# Mutants of a nanobody designed against a NifU N-terminal domain-containing protein

The target was the NIF system FeS cluster assembly NifU N-terminal domain-containing protein from Pseudomonadota.

Target sequence: MNQRDAFYDNTHVMKDSRMSDGFTVEQTSKSNGMWLKLFSRLDPEGRTEVHYHVHGCPHLIAITSMAIRDTQKKSIQELETLDIKKYAKIIDLPKNKKRPSFFVGRCFKRMYKAFQEGLILWNFQLQIMRSKDLKQIF

Starting nanobody, numbered sequentially: QVQLVETGGGLVQPGGSLKLSCAASGSSVSDYMMGWYRQAPGKQRELVATMTNVGLTFSEDSVKGRFTISRDNAKNTVYLQMNSLKPEDTAVYYCNALTSGRGIQVYWGQGTQVTVSS

Predicted complex (target, then binder):
Amino acid sequence: MNQRDAFYDNTHVMKDSRMSDGFTVEQTSKSNGMWLKLFSRLDPEGRTEVHYHVHGCPHLIAITSMAIRDTQKKSIQELETLDIKKYAKIIDLPKNKKRPSFFVGRCFKRMYKAFQEGLILWNFQLQIMRSKDLKQIF
Amino acid sequence: QVQLVETGGGLVQPGGSLKLSCAASGSSVSDYMMGWYRQAPGKQRELVATMTNVGLTFSEDSVKGRFTISRDNAKNTVYLQMNSLKPEDTAVYYCNALTSGRGIQVYWGQGTQVTVSS
Repeated sequence: MNQRDAFYDNTHVMKDSRMSDGFTVEQTSKSNGMWLKLFSRLDPEGRTEVHYHVHGCPHLIAITSMAIRDTQKKSIQELETLDIKKYAKIIDLPKNKKRPSFFVGRCFKRMYKAFQEGLILWNFQLQIMRSKDLKQIF
Repeated sequence: QVQLVETGGGLVQPGGSLKLSCAASGSSVSDYMMGWYRQAPGKQRELVATMTNVGLTFSEDSVKGRFTISRDNAKNTVYLQMNSLKPEDTAVYYCNALTSGRGIQVYWGQGTQVTVSS
């Protein structure tokens, strides 16, 4: 996708206000007029699916669109290395206008942490629920 | 604190199907690892299926391919679709919710009876 297409790409915009089996991350900066909500889950093969709603300046929308595309069908480990700053370079974000890049970066880091916590809880809880010590819980 | 109410149990013939529902109130199911357990008379309660909000699922070997756990966050509800039911599936089915972290708290519903017999 060329630089200009990123401002108009809505492929992964969430078409409904809900995702039935996933989690959400929402971030707002009222002082900067920015809002981003991510709708995230794993598919049956353990790969990411992410949709979004965004409100703000065109640079915020474009950075979000590019970042979202790169978070589809990934392992959770691959999300850790996502570099939002490269999208800022692709759209020639002015050096004195870095707030949209930092805002998206914080939101995606929160999404990564939520995925990571879900895996940790899964492994821990499943061990307890299957162990002989389950009797002590009941 | 979350409250859980199971519905959808009943009497069904072998080979039949049922869909159990676990409606949650007081908190969002998206904050919990959700699970289904069952307890047959004279037996200990056993895990049937469980699911996280990130999409990972587990099912006991005896029900794999027959039972599917799912959830709908908008309705704050978790489901257990049970197909190809057998008499040994007869039990009280319980929904539960577990919190994150090392201070695990477990919340249980009151259960719904499933009876599979001719």

All structures and binding outcomes described here were computed rather than measured.

## 1. M33->L/T57->L

With M33->L/T57->L, predicted binding improved over the starting design, which could not be placed reliably on the target. In the mutant, L33 in CDR1 rested against target helix residues L121 and Q125, while L57 in CDR2 grazed target W122. L33 made more contact, but neither mutation was tested alone. This mutant became the current lead.

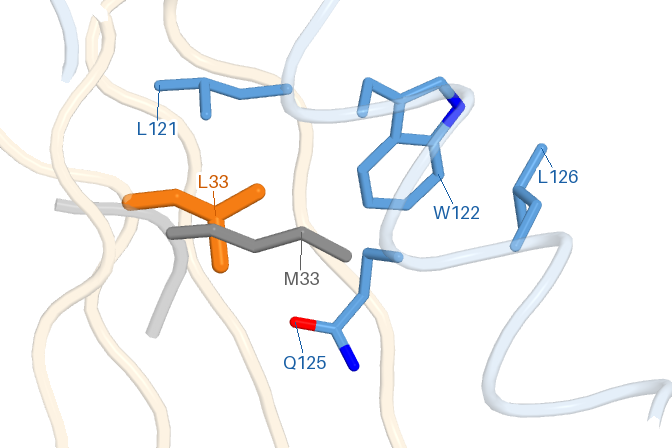
M33->L near target L121, W122 and Q125, with the old side chain gray, the new one orange and target residues blue. Here and below, any dashes link polar atoms that lie close in one sampled model; some don't hold up in repeat predictions, and the text doesn't count them.

## 2. D31->T/L33->M

D31->T/L33->M merited attention because it improved predicted binding over the current lead. In CDR1, D31 had lacked a stable contact, whereas T31 brushed target L121. The restored M33 kept target L121 and Q125 and added W122. Binder Y37 also gained target L134, and binder I104 gained L121. Broader hydrophobic packing may explain the improvement, and both mutations were carried forward.

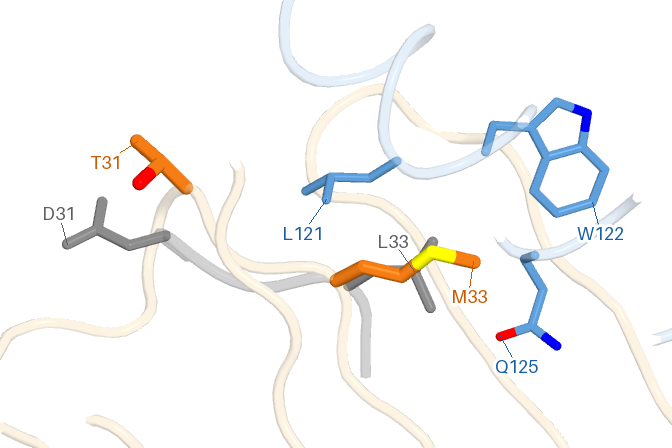
D31->T/L33->M with target L121, W122 and Q125.

## 3. M33->T/L98->R

The predicted effect of M33->T/L98->R, judged against the current lead, was a large reduction in binding. No reliable pose remained. M33 had covered target L121, W122 and Q125, and L98 in CDR3 had lain against target F124. A short polar residue and a charged one probably suited this largely hydrophobic surface poorly. The lead was unchanged.

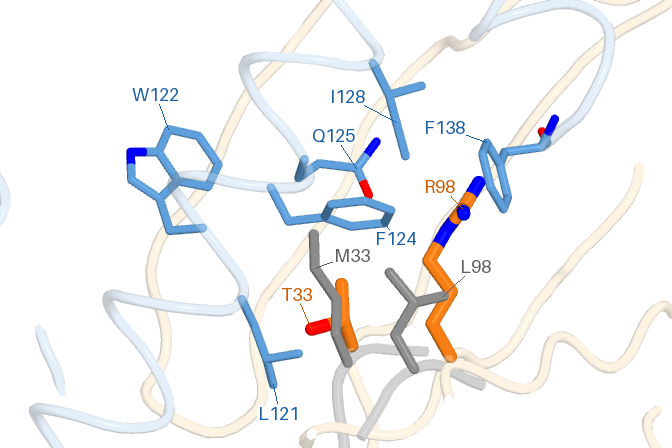
M33->T/L98->R with target L121, W122, F124 and Q125.

## 4. N53->R/V54->S

The N53->R/V54->S mutant was predicted to bind far worse than the current lead. It had no dependable pose. In CDR2, N53 had only skimmed target D21, G22, F23 and G118. V54 had nestled among target F23, L42, F115 and G118, with a backbone hydrogen bond to L42. Serine would fill this nonpolar pocket poorly, and arginine might crowd its edge. Neither was kept.

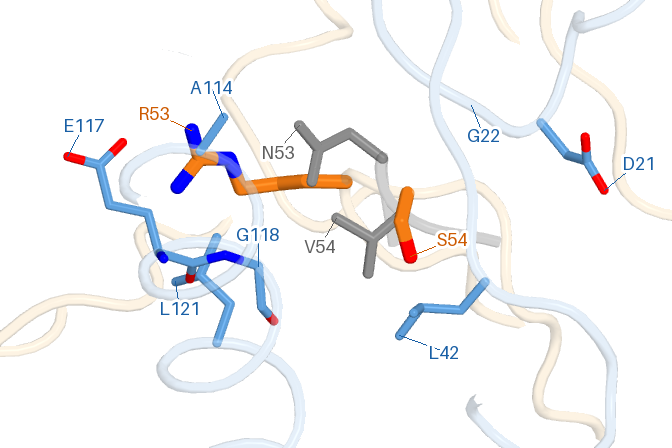
N53->R/V54->S laid onto the earlier design's pose, with target D21, G22, L42 and G118.

## 5. L56->F/F58->A/I104->Y

For L56->F/F58->A/I104->Y, the predicted outcome was a loss of affinity. In CDR2, F56 added target L119 to leucine's contacts with L42 and W122, while A58 kept target W122 but lost M129. In CDR3, Y104 met target L121 and F124, as isoleucine had. Removing the ring at 58 was a plausible but unisolated cause. The current lead stood.

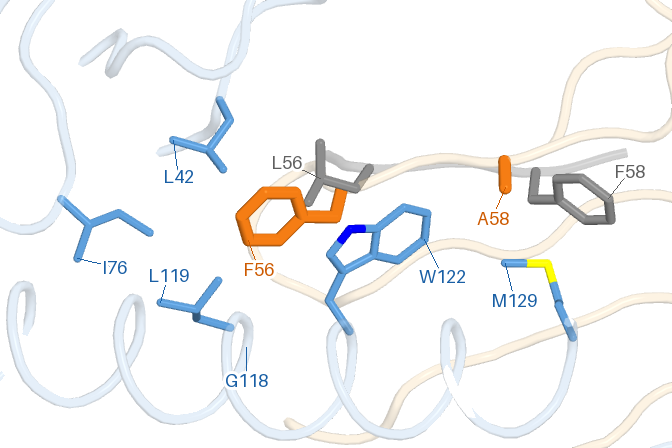
L56->F/F58->A with target L42, L119, W122 and M129.

## 6. V54->I

When it came to V54->I, predicted binding got better. Isoleucine preserved valine's packing against target F23, L42, F115 and G118 and the backbone hydrogen bond to L42, and it also reached L119. The extra carbon probably filled the pocket more fully, outweighing the lost contact between binder Y37 and target L134. This mutant became the current lead.

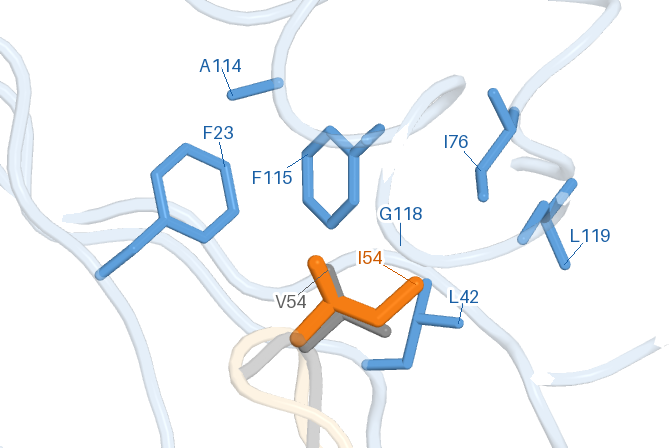
V54->I with target F23, L42, F115, G118 and L119.

## 7. I54->M/L98->T/I104->E

I54->M/L98->T/I104->E was notable because it severely impaired predicted binding. The nanobody could no longer be positioned with confidence. I54 had occupied the target's F23/L42/F115 pocket, L98 had touched target F124, and I104 had touched both L121 and F124. A flexible methionine, a polar threonine or a charged glutamate could each have disrupted these hydrophobic contacts. None was carried forward.

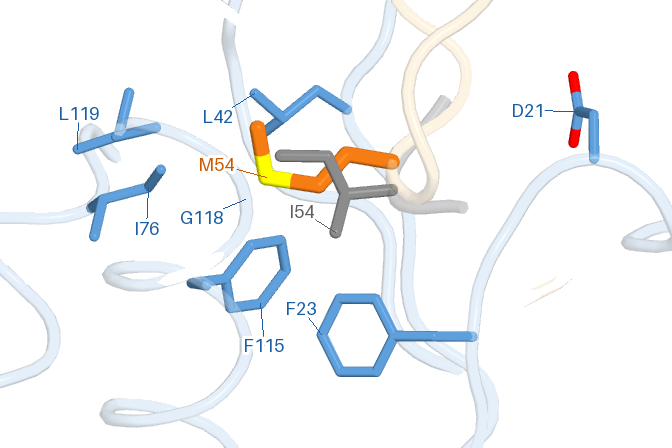
I54->M with target F23, L42, F115 and L119.

## 8. N53->M/S100->M

Judged against the current lead, N53->M/S100->M caused a large reduction in predicted binding. M53 replaced asparagine's glancing contacts with packing against target G118 and L121. In CDR3, M100 added target I120 to serine's contact with L121. Framework R71 gained contact with target D21 and hydrogen bonds to the S20 and G22 backbone. These additions did not explain the decline, and the mutant was set aside.

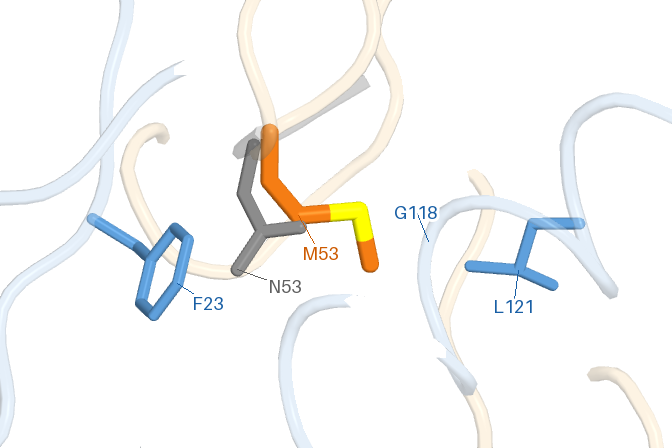
N53->M with target F23, G118 and L121.

## 9. L56->W/F58->R/I104->F

The L56->W/F58->R/I104->F mutant was a far worse predicted binder than the current lead. Yet all three positions kept their old partners. W56 added target G46, L119 and a hydrogen bond to the D43 backbone. R58 added target L126 and a hydrogen bond to Q125, and F104 added target I120. The contacts gave no clear explanation, although placing a charge against target W122 and M129 may have been costly. The lead was retained.

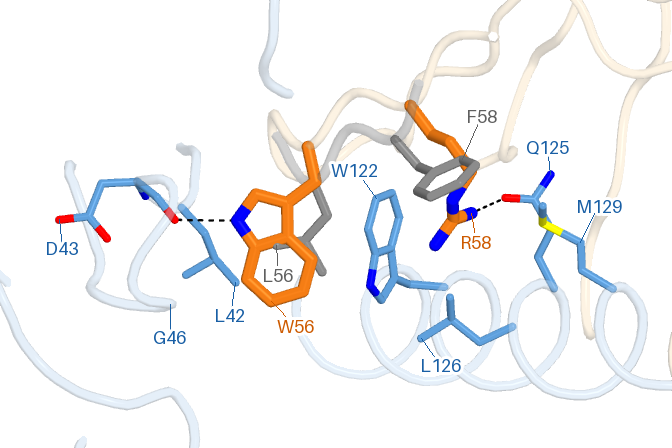
L56->W/F58->R with target L42, D43, W122, Q125 and M129.

## 10. M33->I/T52->L/L98->W

For M33->I/T52->L/L98->W, the prediction was a large loss of affinity. I33 exchanged target W122 for M129, and L52 in CDR2 added target G118 to threonine's contact with W122. W98 left target F124 for I128, M129 and I137. Binder F58 lost target M129, and binder I104 lost L121. The new shapes may have shifted the nanobody's fit along the helix. The mutations were discarded.

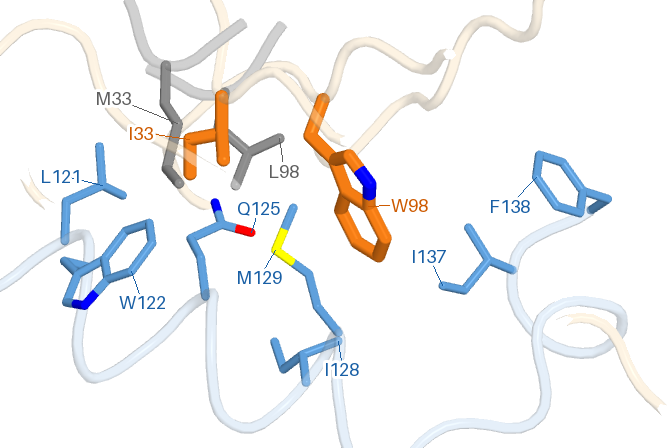
M33->I/L98->W with target L121, Q125, I128, M129 and I137.

## 11. F58->S

With F58->S, predicted binding got much worse. Phenylalanine had spanned target W122 and M129, whereas serine reached only W122. Hydrogen bonds from binder Y37 to target Q125, and between the backbones of binder G55 and target D21, also disappeared. This single mutation suggested that the ring helped seat the wider interface. F58 was kept.

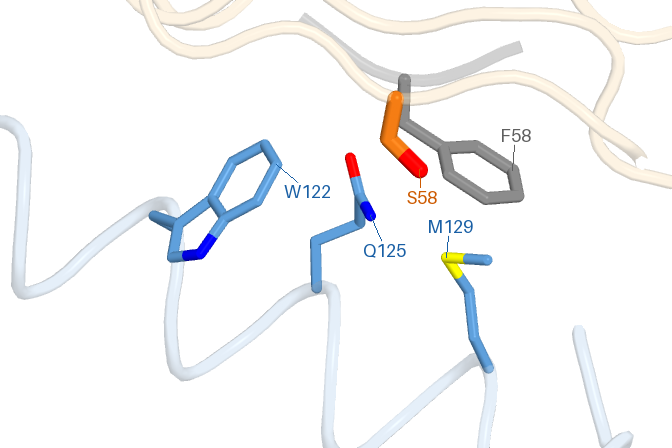
F58->S with target W122, Q125 and M129.

## 12. F58->Y

F58->Y deserved a look because it impaired predicted binding. Tyrosine lay against target W122 and M129 just as phenylalanine had, so the contacts did not account for the loss. Its hydroxyl may have been unfavorable in these nonpolar surroundings. The current lead stayed in place.

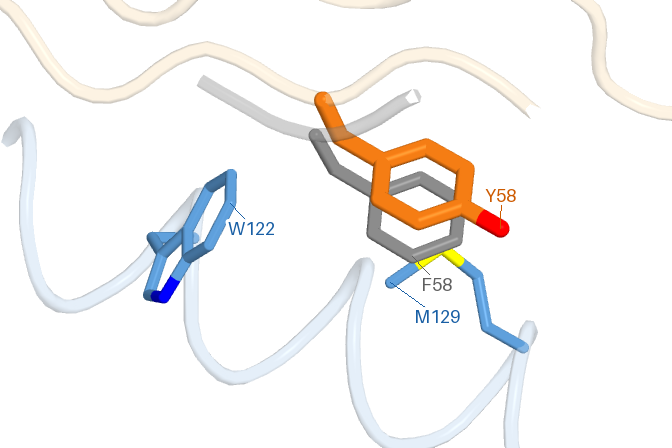
F58->Y with target W122 and M129.

## 13. G55->S/I104->D

The effect of G55->S/I104->D on predicted binding was a large reduction relative to the current lead. No credible pose emerged. G55 in CDR2 had formed a backbone hydrogen bond with target D21, possibly in a conformation that favored glycine. Aspartate at 104, like glutamate earlier, introduced charge where isoleucine had met target L121 and F124. Either could have been responsible, and neither was adopted.

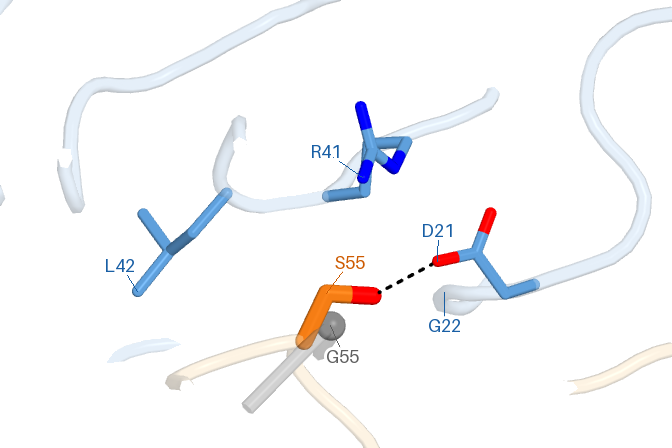
G55->S with target D21, G22, R41 and L42.

## 14. Y32->F/M33->L/T99->V

The Y32->F/M33->L/T99->V mutant was predicted to bind better than the current lead. In CDR1, F32 lightly touched target L121, where tyrosine had made no lasting contact, and L33 retained methionine's partners, target L121, W122 and Q125. V99 in CDR3 grazed L121, as threonine had.

Binder T31 gained packing and a hydrogen bond with target E117. A backbone hydrogen bond formed between binder N73 and target S20, while that between binder G55 and target D21 was lost. Removing two hydroxyls near L121 may have helped, although no mutation could be credited individually. All three entered the current lead.

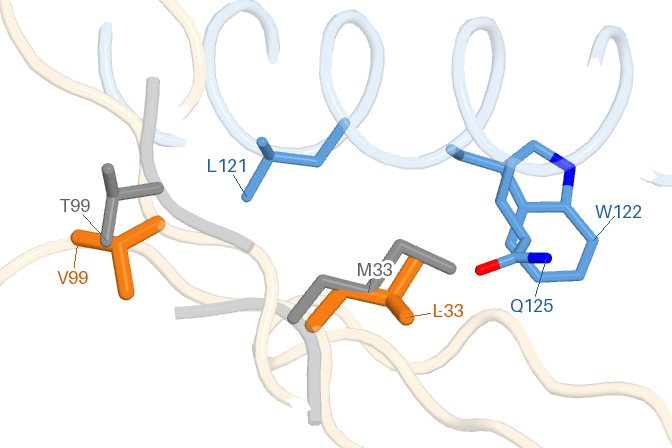
M33->L/T99->V with target L121, W122 and Q125.

## 15. T31->S/T50->P/T52->H

For T31->S/T50->P/T52->H, the computed outcome was a large loss of affinity. S31 lost threonine's hydrogen bond to target E117, and P50 in CDR2 traded target Q125 for W122. H52 kept W122 and hydrogen-bonded to the target backbone at G118 and W122. Binder Y37 lost its hydrogen bond to target Q125 and its contact with I137. Proline may have distorted the binder's strand, offsetting the new bonds. The lead was unchanged.

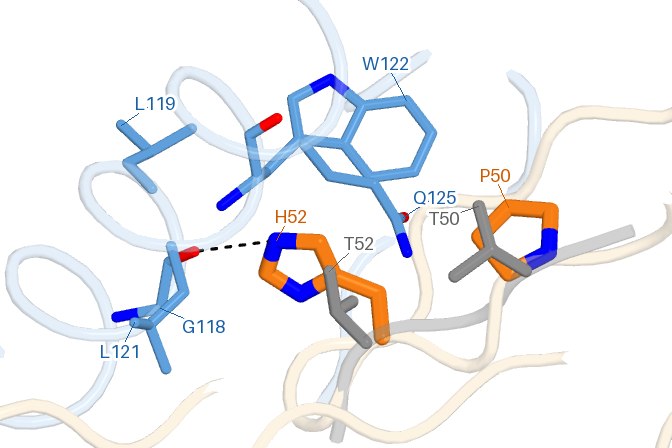
T50->P/T52->H with target G118, W122 and Q125.

## 16. M51->H/T52->V/L56->I

With M51->H/T52->V/L56->I, predicted binding stayed about where it was. In CDR2, H51 replaced methionine's packing against target D21 with a hydrogen bond. V52 added target G118 to W122, and I56 kept leucine's contacts with target L42 and W122. Binder T31 lost target E117, while framework R45 gained target L134. Gains and losses may have balanced, and the current lead was retained.

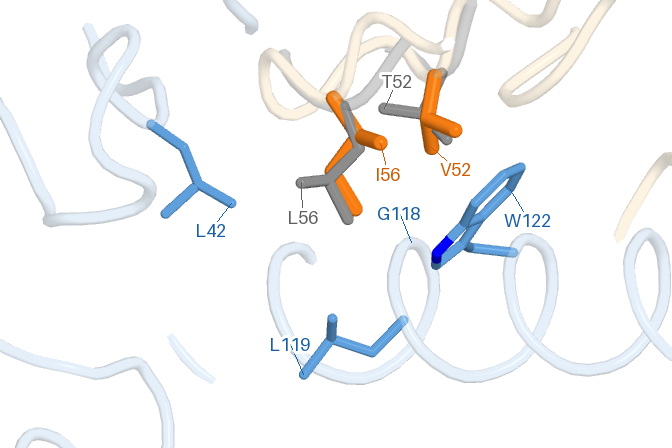
T52->V/L56->I with target L42, G118 and W122.

## Final design and what the predictions favored

Mutant 14 was the best overall. It differed from the start by D31->T/Y32->F/M33->L/V54->I/T57->L/T99->V, had a confidently modelled interface and was predicted to bind far better.

Final sequence: QVQLVETGGGLVQPGGSLKLSCAASGSSVSTFLMGWYRQAPGKQRELVATMTNIGLLFSEDSVKGRFTISRDNAKNTVYLQMNSLKPEDTAVYYCNALVSGRGIQVYWGQGTQVTVSS

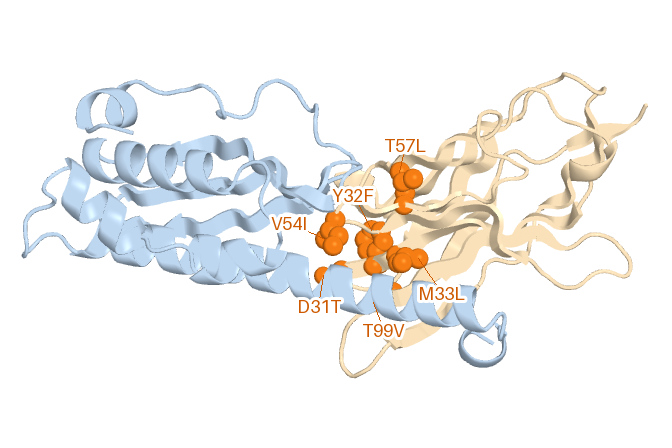
The final complex, with the target pale blue, the nanobody pale orange and side chains differing from the start as orange spheres.

The predictions favored moderately sized hydrophobic side chains along the target helix bearing L121, W122 and F124. Single mutations gave the clearest evidence: isoleucine at binder position 54 for the target's F23/L42/F115 pocket, and phenylalanine at 58 across target W122 and M129, where even tyrosine fared worse. Combined mutations supported leucine or methionine at 33, leucine or isoleucine at 56, leucine at 98 and isoleucine at 104.

Around this core, binder T31, Y37 and N73 hydrogen-bonded to target E117, Q125 and the S20–G22 loop, respectively. Framework R45 and W108 met target F138, with W108 also contacting I137.

The predictions argued against serine at binder position 58 and, less directly, against small polar residues at 33, 54 or 98 and charges at 58, 98 or 104. Mutants with larger residues at 53, 98 or 104 also fared worse, though always alongside other mutations. Additional contacts alone did not ensure better predicted binding.